# Designing a minibinder against caffeoyl-CoA O-methyltransferase

A histidine, with a ring that can both pack and hydrogen bond, sits on a loop at this site on caffeoyl-CoA O-methyltransferase, a flowering-plant enzyme. Nearby lie a beta strand and a helix bearing leucines.

Target: MLQYILETSVYPREPEAMKELRQVTANHPWNIMTTSADEGQFLNMLLKLINAKNTMEIGVYTGYSLLATALALPEDGKGKHNGSFDFIFVDADKDNYINYHKRLIDLVRIGGLIGYDNTLWNGAVVAPPDAPLRKYVRYYKDFVLELNKALAADPRIEICQLPVGDGITLCRRIS

Starting 67-residue minibinder: MTLQERLEATEEVLREFLEMLGEENVERIEVSTDSNGTAYRTAYFKDGSILTVAVGDGINVRLFLPR

Folding the sequences together gives this model.
């Protein structure tokens, strides 16, 4: 199924879609080069559909940092950029996604979207307890499960989890 | 917006994010523009994190965390 989609609907236009996605985000490198071709095409179309002007991306390099901690802290002063972003994409350290959510929900506008990448975690989210998982995959599985549960329970958002790439959960802010 | 106004906007936006992230954690700041008239301002942090503000038709903020 995925291979059919890639060959018929994705690969014929892949380079153009990647270029257009970068241009929409102010010609700034999007972390899409590490994203599957179908996810990149989806994100490009999504940004066009919502007419995204103000965007934010949090990219992956390491597990934990001082900046990740600072970004996760609640903002009491109602920062100047609260409600400013049309679209926020998170493709970072999976163990911090729930902490990022605490701050990103305030930054995204009501009606705007947050996209959390890798929320299906190579299918590990449905793996039996005794499945032979690589150490890296097993370590992050529990954090991804915790995130998915927290997003589903968050009354401030509507969610749609899509099996595009390694799973992307779209969160539309409603309050 | 003119290119100069976009450059000034990158400074304003970056400053606001540095207030959140800790201005004392910044190692250096670089300023640039591209041929499409987009202005960029990038803060490099002591822990290796990189924050880029780009202003063109809209605002893009990118945060890369250290490995």
């Amino acid at each position: 199924m995925l291979q059919y989609i890639l060959e018929t609907s994705v690969y014929p236009r892949e380079p153009e879609a990647m270029k257009e996605l970068r241009q929409v985000t102010a010609n700034h490198p999007w972390n899409i080069m590490t994203t599957s071709a179908d996810e990149g095409q989806f994100l490009n179309m999504l940004l066009k559909l919502i007419n995204a002007k103000n965007t934010m991306e949090i990219g992956v390099y390491t597990g934990y940092s001082l900046l990740a901690t600072a970004l996760a802290l609640p903002e009491d002063g109602k920062g100047k950029h609260n409600g400013s972003f049309d679209f926020i994409f998170v493709d970072a350290d999976k163990d911090n996604y729930i902490n990022y959510h605490k701050r990103l929900i305030d930054l995204v506008r009501i009606g705007g979207l947050i996209g959390y990448d890798n929320t299906l975690w190579n299918g590990a989210v449905v793996a039996p307890p005794d499945a032979p998982l690589r150490k890296y995959v097993r370590y992050y599985k529990d954090f991804v499960l915790e995130l998915n549960k927290a997003l589903a329970a968050d009354p401030r958002i509507e969610i749609c989890q899509l099996p595009v790439g390694d799973g992307i959960t779209l969160c539309r802010r409603i309050s | 917006m003119t290119l100069q106004e976009r450059l000034e906007a990158t400074e304003e936006v970056l400053r606001e994010f540095l207030e959140m992230l800790g201005e004392e954690n910044v190692e250096r700041i670089e300023v640039s523009t591209d041929s499409n008239g987009t202005a960029y301002r990038t803060a490099y942090f002591k822990d290796g994190s990189i924050l880029t503000v780009a202003v063109g038709d809209g605002i893009n903020v990118r945060l890369f965390l250290p490995r």

All structures and binding outcomes here come from computation, not measurement. Each step makes substitutions in the parent, the best binder so far.

## The binder's sheet and first helix

Problem: Would G58E/V61Y/F64M be a step backward for this binder?

Solution: Yes, predicted binding worsens greatly, and no reliable pose emerges. In the parent, Val61 on the fourth strand pairs its backbone with the target's Thr55 and Glu57 and rests against Met56 and Phe85. Tyrosine may be too bulky there, though the other substitutions could also be responsible.

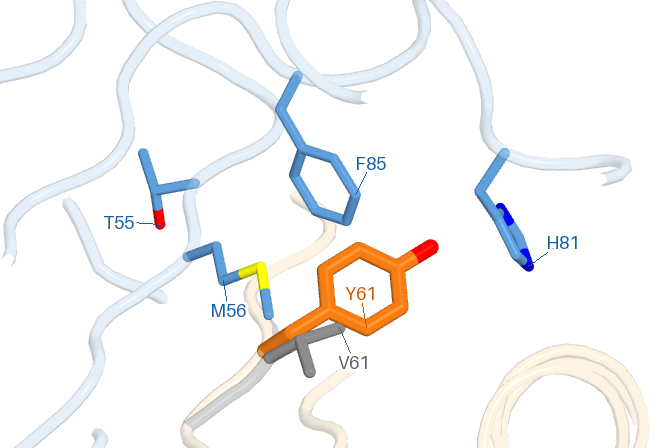
V61Y, overlaid on the parent's pose near target Thr55, Met56, His81 and Phe85, with the old side chain gray, the new orange and target residues blue. Each close-up shows one of several predicted models, with close polar atoms joined by dashes; some don't hold up in repeat predictions, and the text doesn't count them.

Problem: How does V13I/T38V/A54T affect recognition of the target?

Solution: Predicted recognition looks essentially the same, so the parent stays. Helix residue 13 still meets the target's His81, while Val38 and Thr54 only graze Ala26.

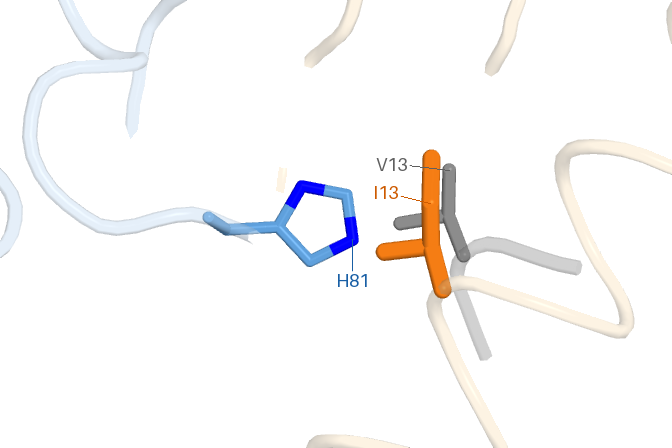
V13I beside target His81.

Problem: In which direction does T38V alone shift affinity?

Solution: Upward; affinity likely rises, and this becomes the parent. The contacts do not explain it: second-strand residue 38 loosens against the target's Ala26, and hydrogen bonds to Ala26 and Asn27 disappear. The accompanying substitutions apparently masked this benefit in the previous step.

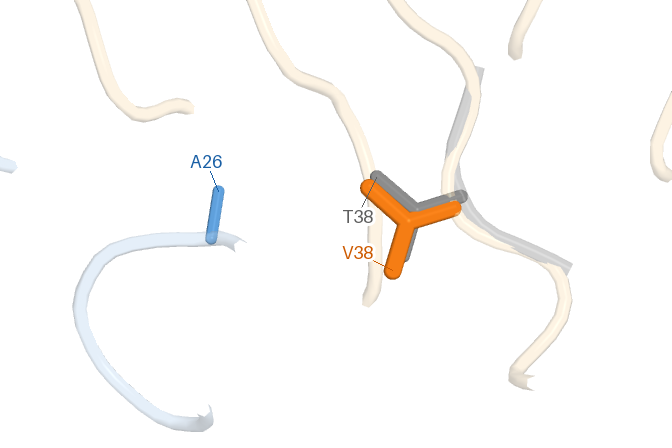
T38V beside target Ala26.

Problem: Would A54G set the binder back?

Solution: Yes, predicted binding worsens, and the pose shifts. Neither residue steadily touches the target, so glycine's flexibility may be unsettling the binder's third strand. Ala54 stays.

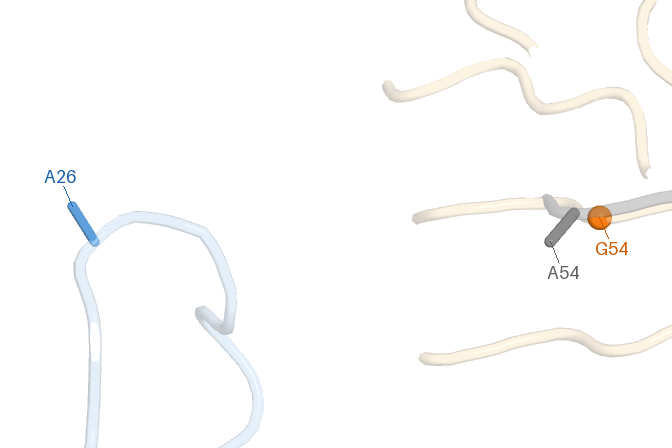
A54G with target Ala26.

## The strand pairing and the leucine patch

Problem: What does I59N do to recognition?

Solution: Predicted recognition suffers badly, with no dependable pose. The binder's Ile59 hydrogen bonds through its backbone to the target's Lys53, Asn54 and Thr55. Asparagine has the same backbone atoms, so the branched, nonpolar side chain probably helps hold the strand in position.

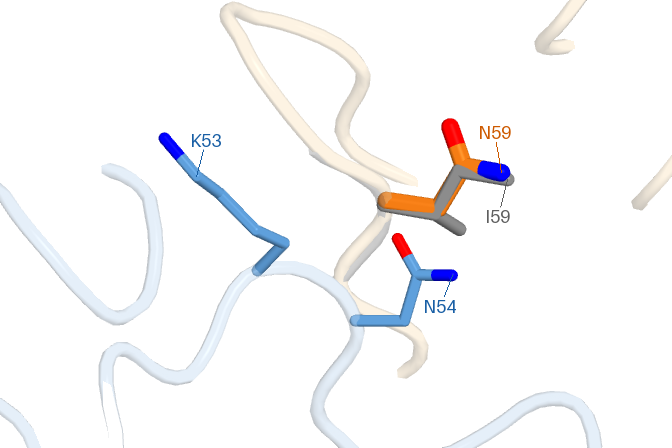
I59N, overlaid on the parent's pose near target Lys53 and Asn54.

Problem: Which way does L21F/N25L/L65H move affinity?

Solution: Upward; affinity likely rises, and all three are carried forward. On the binder's helix, Leu21 rests on the target's Leu67, whereas Phe21 also covers Ala70 and Leu71. Loop residue 25 keeps touching target Leu66, now with a matching nonpolar side chain. His65 preserves backbone pairing with target Gly59 and adds contact with Ser65, which also gains a hydrogen bond from the binder's Ser49. Fuller coverage is a plausible cause, but no substitution is isolated.

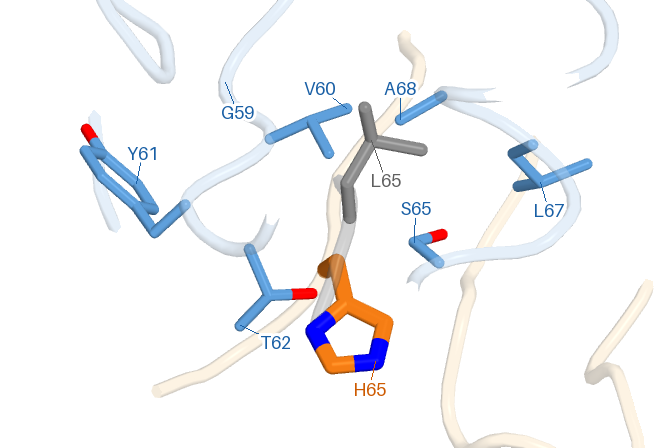
L65H among target Gly59, Val60, Tyr61, Thr62, Ser65, Leu67 and Ala68.

Problem: Would E16V/F21E/R67H be a step backward?

Solution: Yes, predicted binding worsens sharply, and the model cannot place the binder reliably. Valine cannot reproduce Glu16's hydrogen bond to the target's His81, and Glu21 would bring charge to the leucine patch. Either could hurt, as could replacing the terminal Arg67, which lies against target Tyr61.

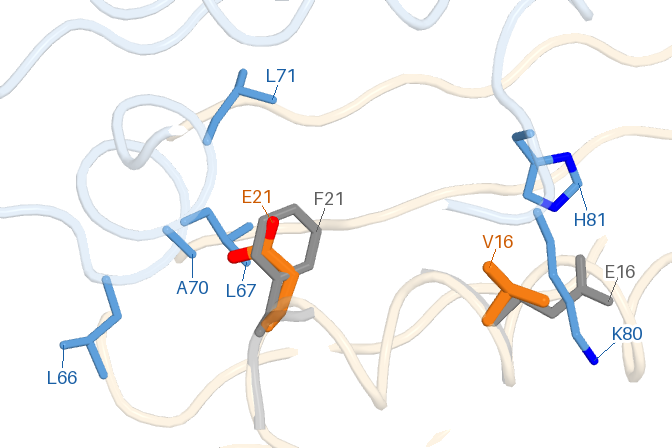
F21E and E16V, overlaid on the parent's pose near target Leu66, Leu67, Ala70, Leu71, Lys80 and His81.

## The helix facing Lys80 and His81

Problem: How does A9R/E16D/F45L affect recognition?

Solution: Predicted recognition improves, giving a new parent. Asp16 retains the hydrogen bond to the target's His81 and adds a salt bridge to Lys80, suggesting that the shorter acid sits well between them. Arg9 brushes His81, and second-strand Leu45 takes over phenylalanine's contact with target Leu67. The credit belongs to the set.

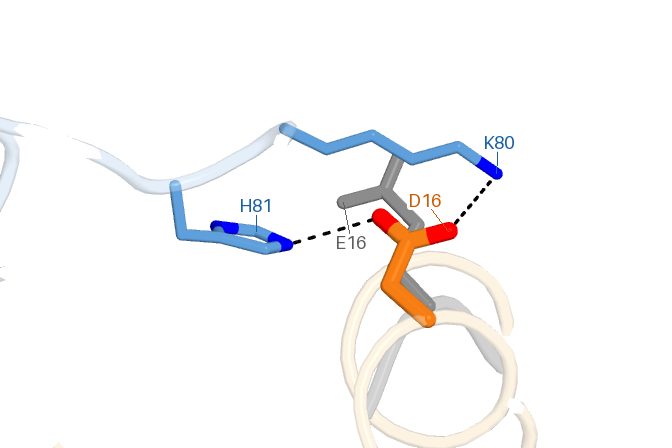
E16D beside target Lys80 and His81.

Problem: In which direction does R9L/F17T/R67E shift affinity?

Solution: Downward; affinity likely drops steeply. The binder's Phe17 nestles among the target's Met56, His81 and Phe85, while the small, polar Thr17 holds none of them. That loss is the likeliest cause, since the two replaced arginines touch the target only lightly.

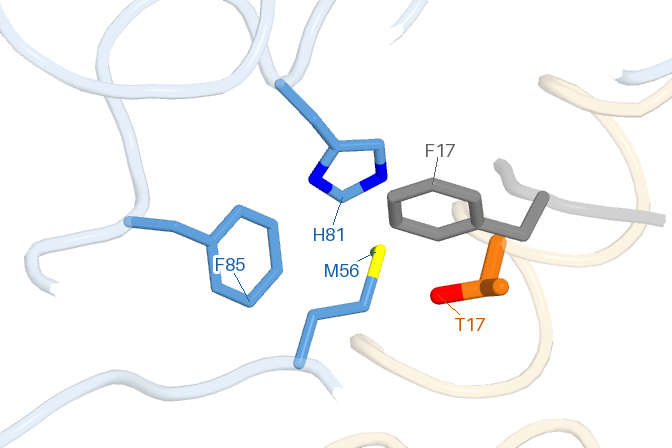
F17T with target Met56, His81 and Phe85.

Problem: Would M20K set the binder back?

Solution: No, the prediction is more like standing still, and Met20 stays. Both side chains merely skim the target around Ala70, so this helix position probably has room for a charge.

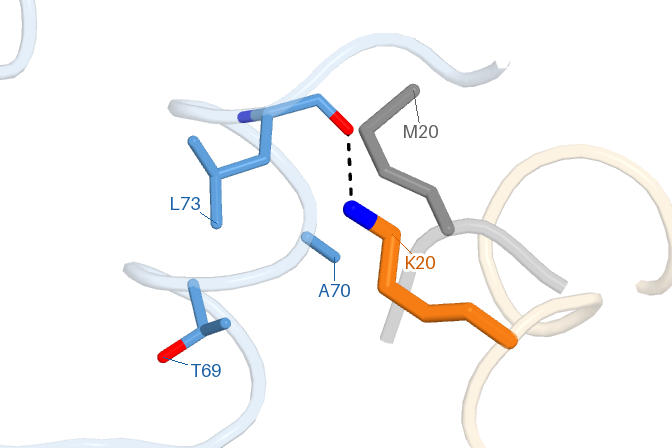
M20K near target Thr69, Ala70 and Leu73, with the parent overlaid on the new pose.

## The fourth strand and its neighbours

Problem: What does G58Q/R62N/R67Y do to recognition?

Solution: Predicted recognition suffers severely, leaving no trustworthy pose. The binder's Gly58 lies in the loop before the pairing strand, grazing target Lys53 and Asn54, and a side chain might distort that turn. Asn62 also removes the arginine that lies against target Glu57. The individual effects remain unresolved.

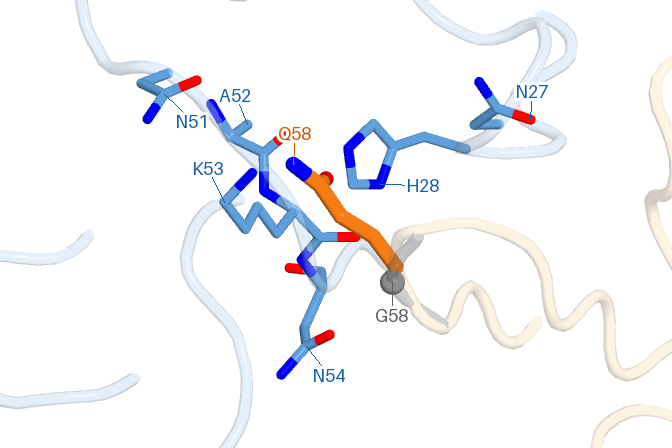
G58Q, overlaid on the parent's pose near target Asn27, His28, Asn51, Ala52, Lys53 and Asn54.

Problem: Which way does V13Y/I59D/R67I move affinity?

Solution: Downward; affinity likely falls a long way. Tyr13 still meets the target's His81 and Asp59 keeps its backbone bonds, but Ile67 drifts clear and the binder's Glu19 loses its salt bridge to target Lys80. These changes explain little, although a polar residue at 59 again accompanies a large loss.

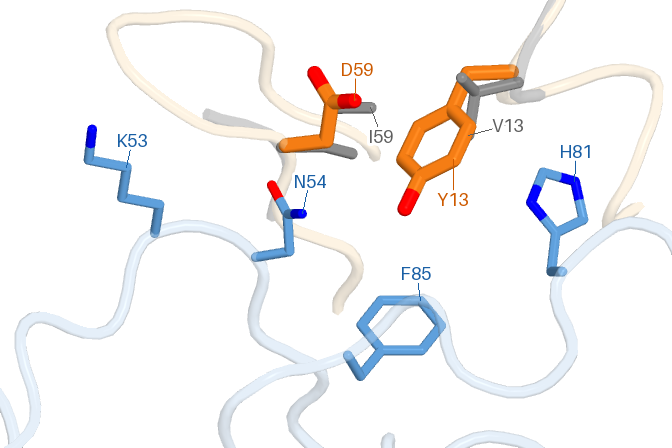
I59D and V13Y with target Lys53, Asn54, His81 and Phe85.

Problem: Would L63R be a step backward?

Solution: Yes, predicted binding worsens greatly, and the pose shifts. Arg63 preserves backbone pairing with the target's Glu57 and Gly59 but gives up leucine's contact with Leu67. The binder's Phe21 and Leu45 lose Leu67 too, suggesting that the charge disrupts a shared hydrophobic cluster.

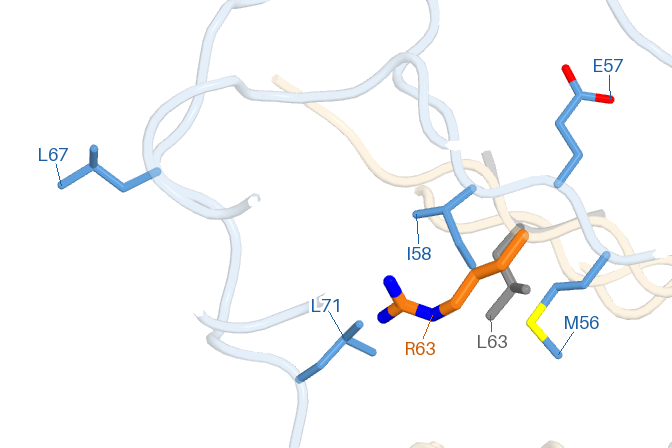
L63R among target Met56, Glu57, Ile58, Leu67 and Leu71.

Problem: How does V55A affect recognition?

Solution: Predicted recognition looks essentially the same, and the parent stays. This third-strand position makes no lasting target contact with either residue, which probably explains its tolerance.

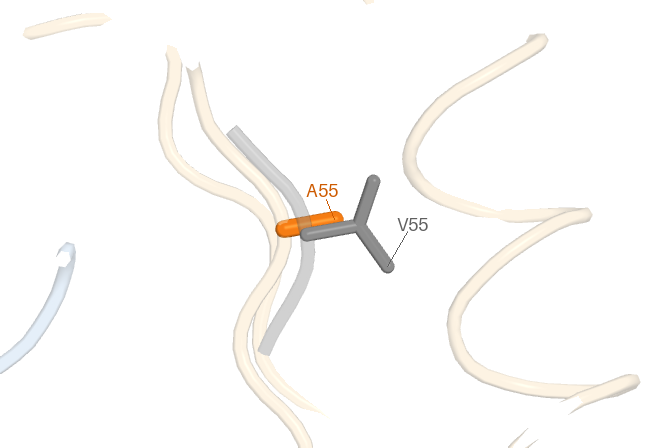
V55A, with no target residue close enough to draw.

Problem: In which direction does F17L/A54S/N60R shift affinity?

Solution: Downward; affinity likely drops sharply, and the pose moves. Leu17 leaves the target's Met56, His81 and Phe85, only brushing Ala70. Arg60 trades asparagine's hydrogen bond to target Thr55 and contact with Pro29 for contact with Trp30, while Ser54 stays clear. Losing the ring at 17 is again a suspect, though not an isolated one.

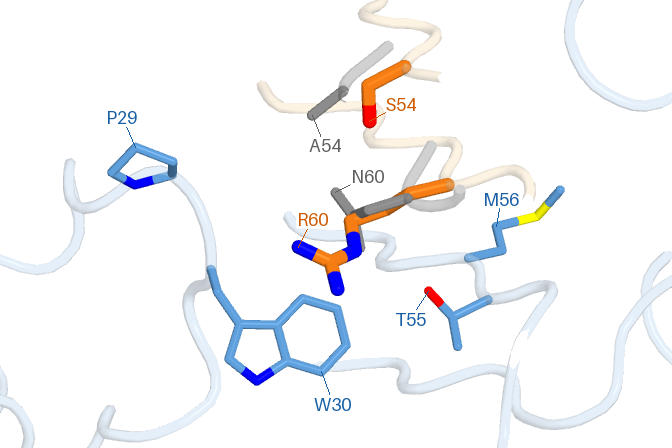
N60R and A54S with target Pro29, Trp30, Thr55 and Met56.

Problem: Would L45D/V61I/R67Q set the binder back?

Solution: Yes, predicted binding is far worse, with no credible pose. Asp45 would put a charge against the target's Leu67, and Ile61 adds bulk where valine meets Met56 and Phe85. Either might cause the loss, and Gln67's part is unknown.

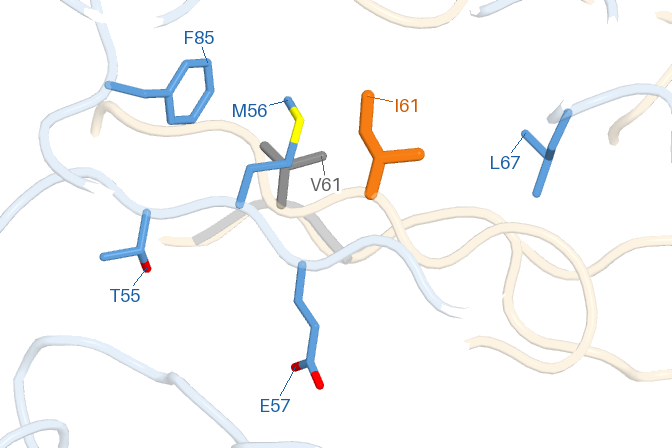
V61I, overlaid on the parent's pose near target Thr55, Met56, Glu57, Leu67 and Phe85.

Problem: What does V13K/S49N/G56Q do to recognition?

Solution: Predicted recognition suffers, so the parent stays. Lys13 loses valine's contact with the target's His81, and the binder's Asp16 loses its hydrogen bond there. Third-strand residue 49 moves from target Leu67 to Leu66, and Leu45 also lets go of Leu67. Gln56 only grazes target Ala26. Loosening at both patches probably accounts for the decline.

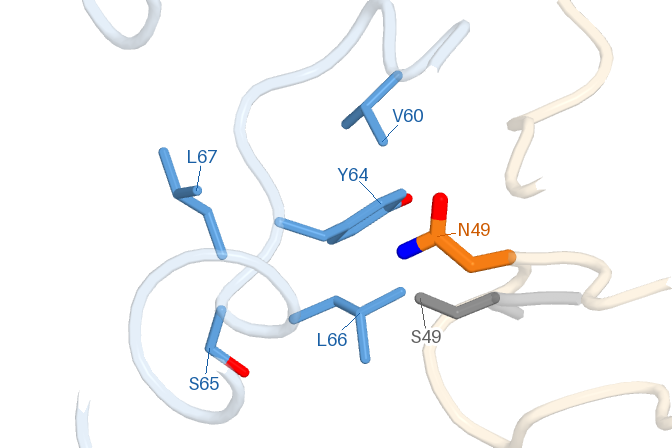
S49N near target Val60, Tyr64, Ser65, Leu66 and Leu67.

## What the target wants

The best design carries A9R/E16D/L21F/N25L/T38V/F45L/L65H. It is predicted to bind far better than the start, with a confidently modelled interface.

Final sequence: MTLQERLERTEEVLRDFLEMFGEELVERIEVSTDSNGVAYRTAYLKDGSILTVAVGDGINVRLFHPR

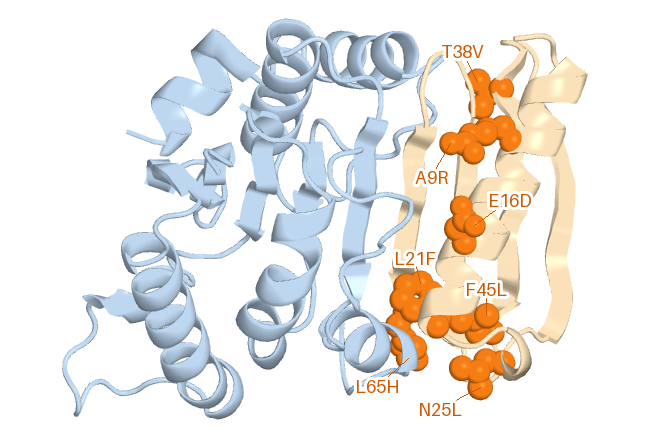
The final complex, with the target pale blue, the binder pale orange and side chains that differ from the start as orange spheres.

The predictions favor a binder whose residues 59 to 65 pair with the target's backbone from Lys53 to Gly59. Along that strand, the best design uses nonpolar Ile59, compact Val61 and hydrogen-bonding Asn60. Intact backbone bonds are not enough when the side chains are unsuitable.

They also favor hydrophobic cover for the target's Leu66 and Leu67, supplied by the binder's Phe21, Leu25, Leu45 and Leu63. Around target His81, the preferred arrangement has aromatic Phe17 reaching Met56 and Phe85, nonpolar Val13 alongside, and acidic Asp16 and Glu19 facing Lys80. Valine is favored at binder position 38, despite little contact.

The clearest things to avoid in the binder are arginine at 63, asparagine at 59 and glycine at 54. Evidence from combined substitutions also argues against charge at 21 or 45, losing the ring at 17, and added bulk at 58 or 61.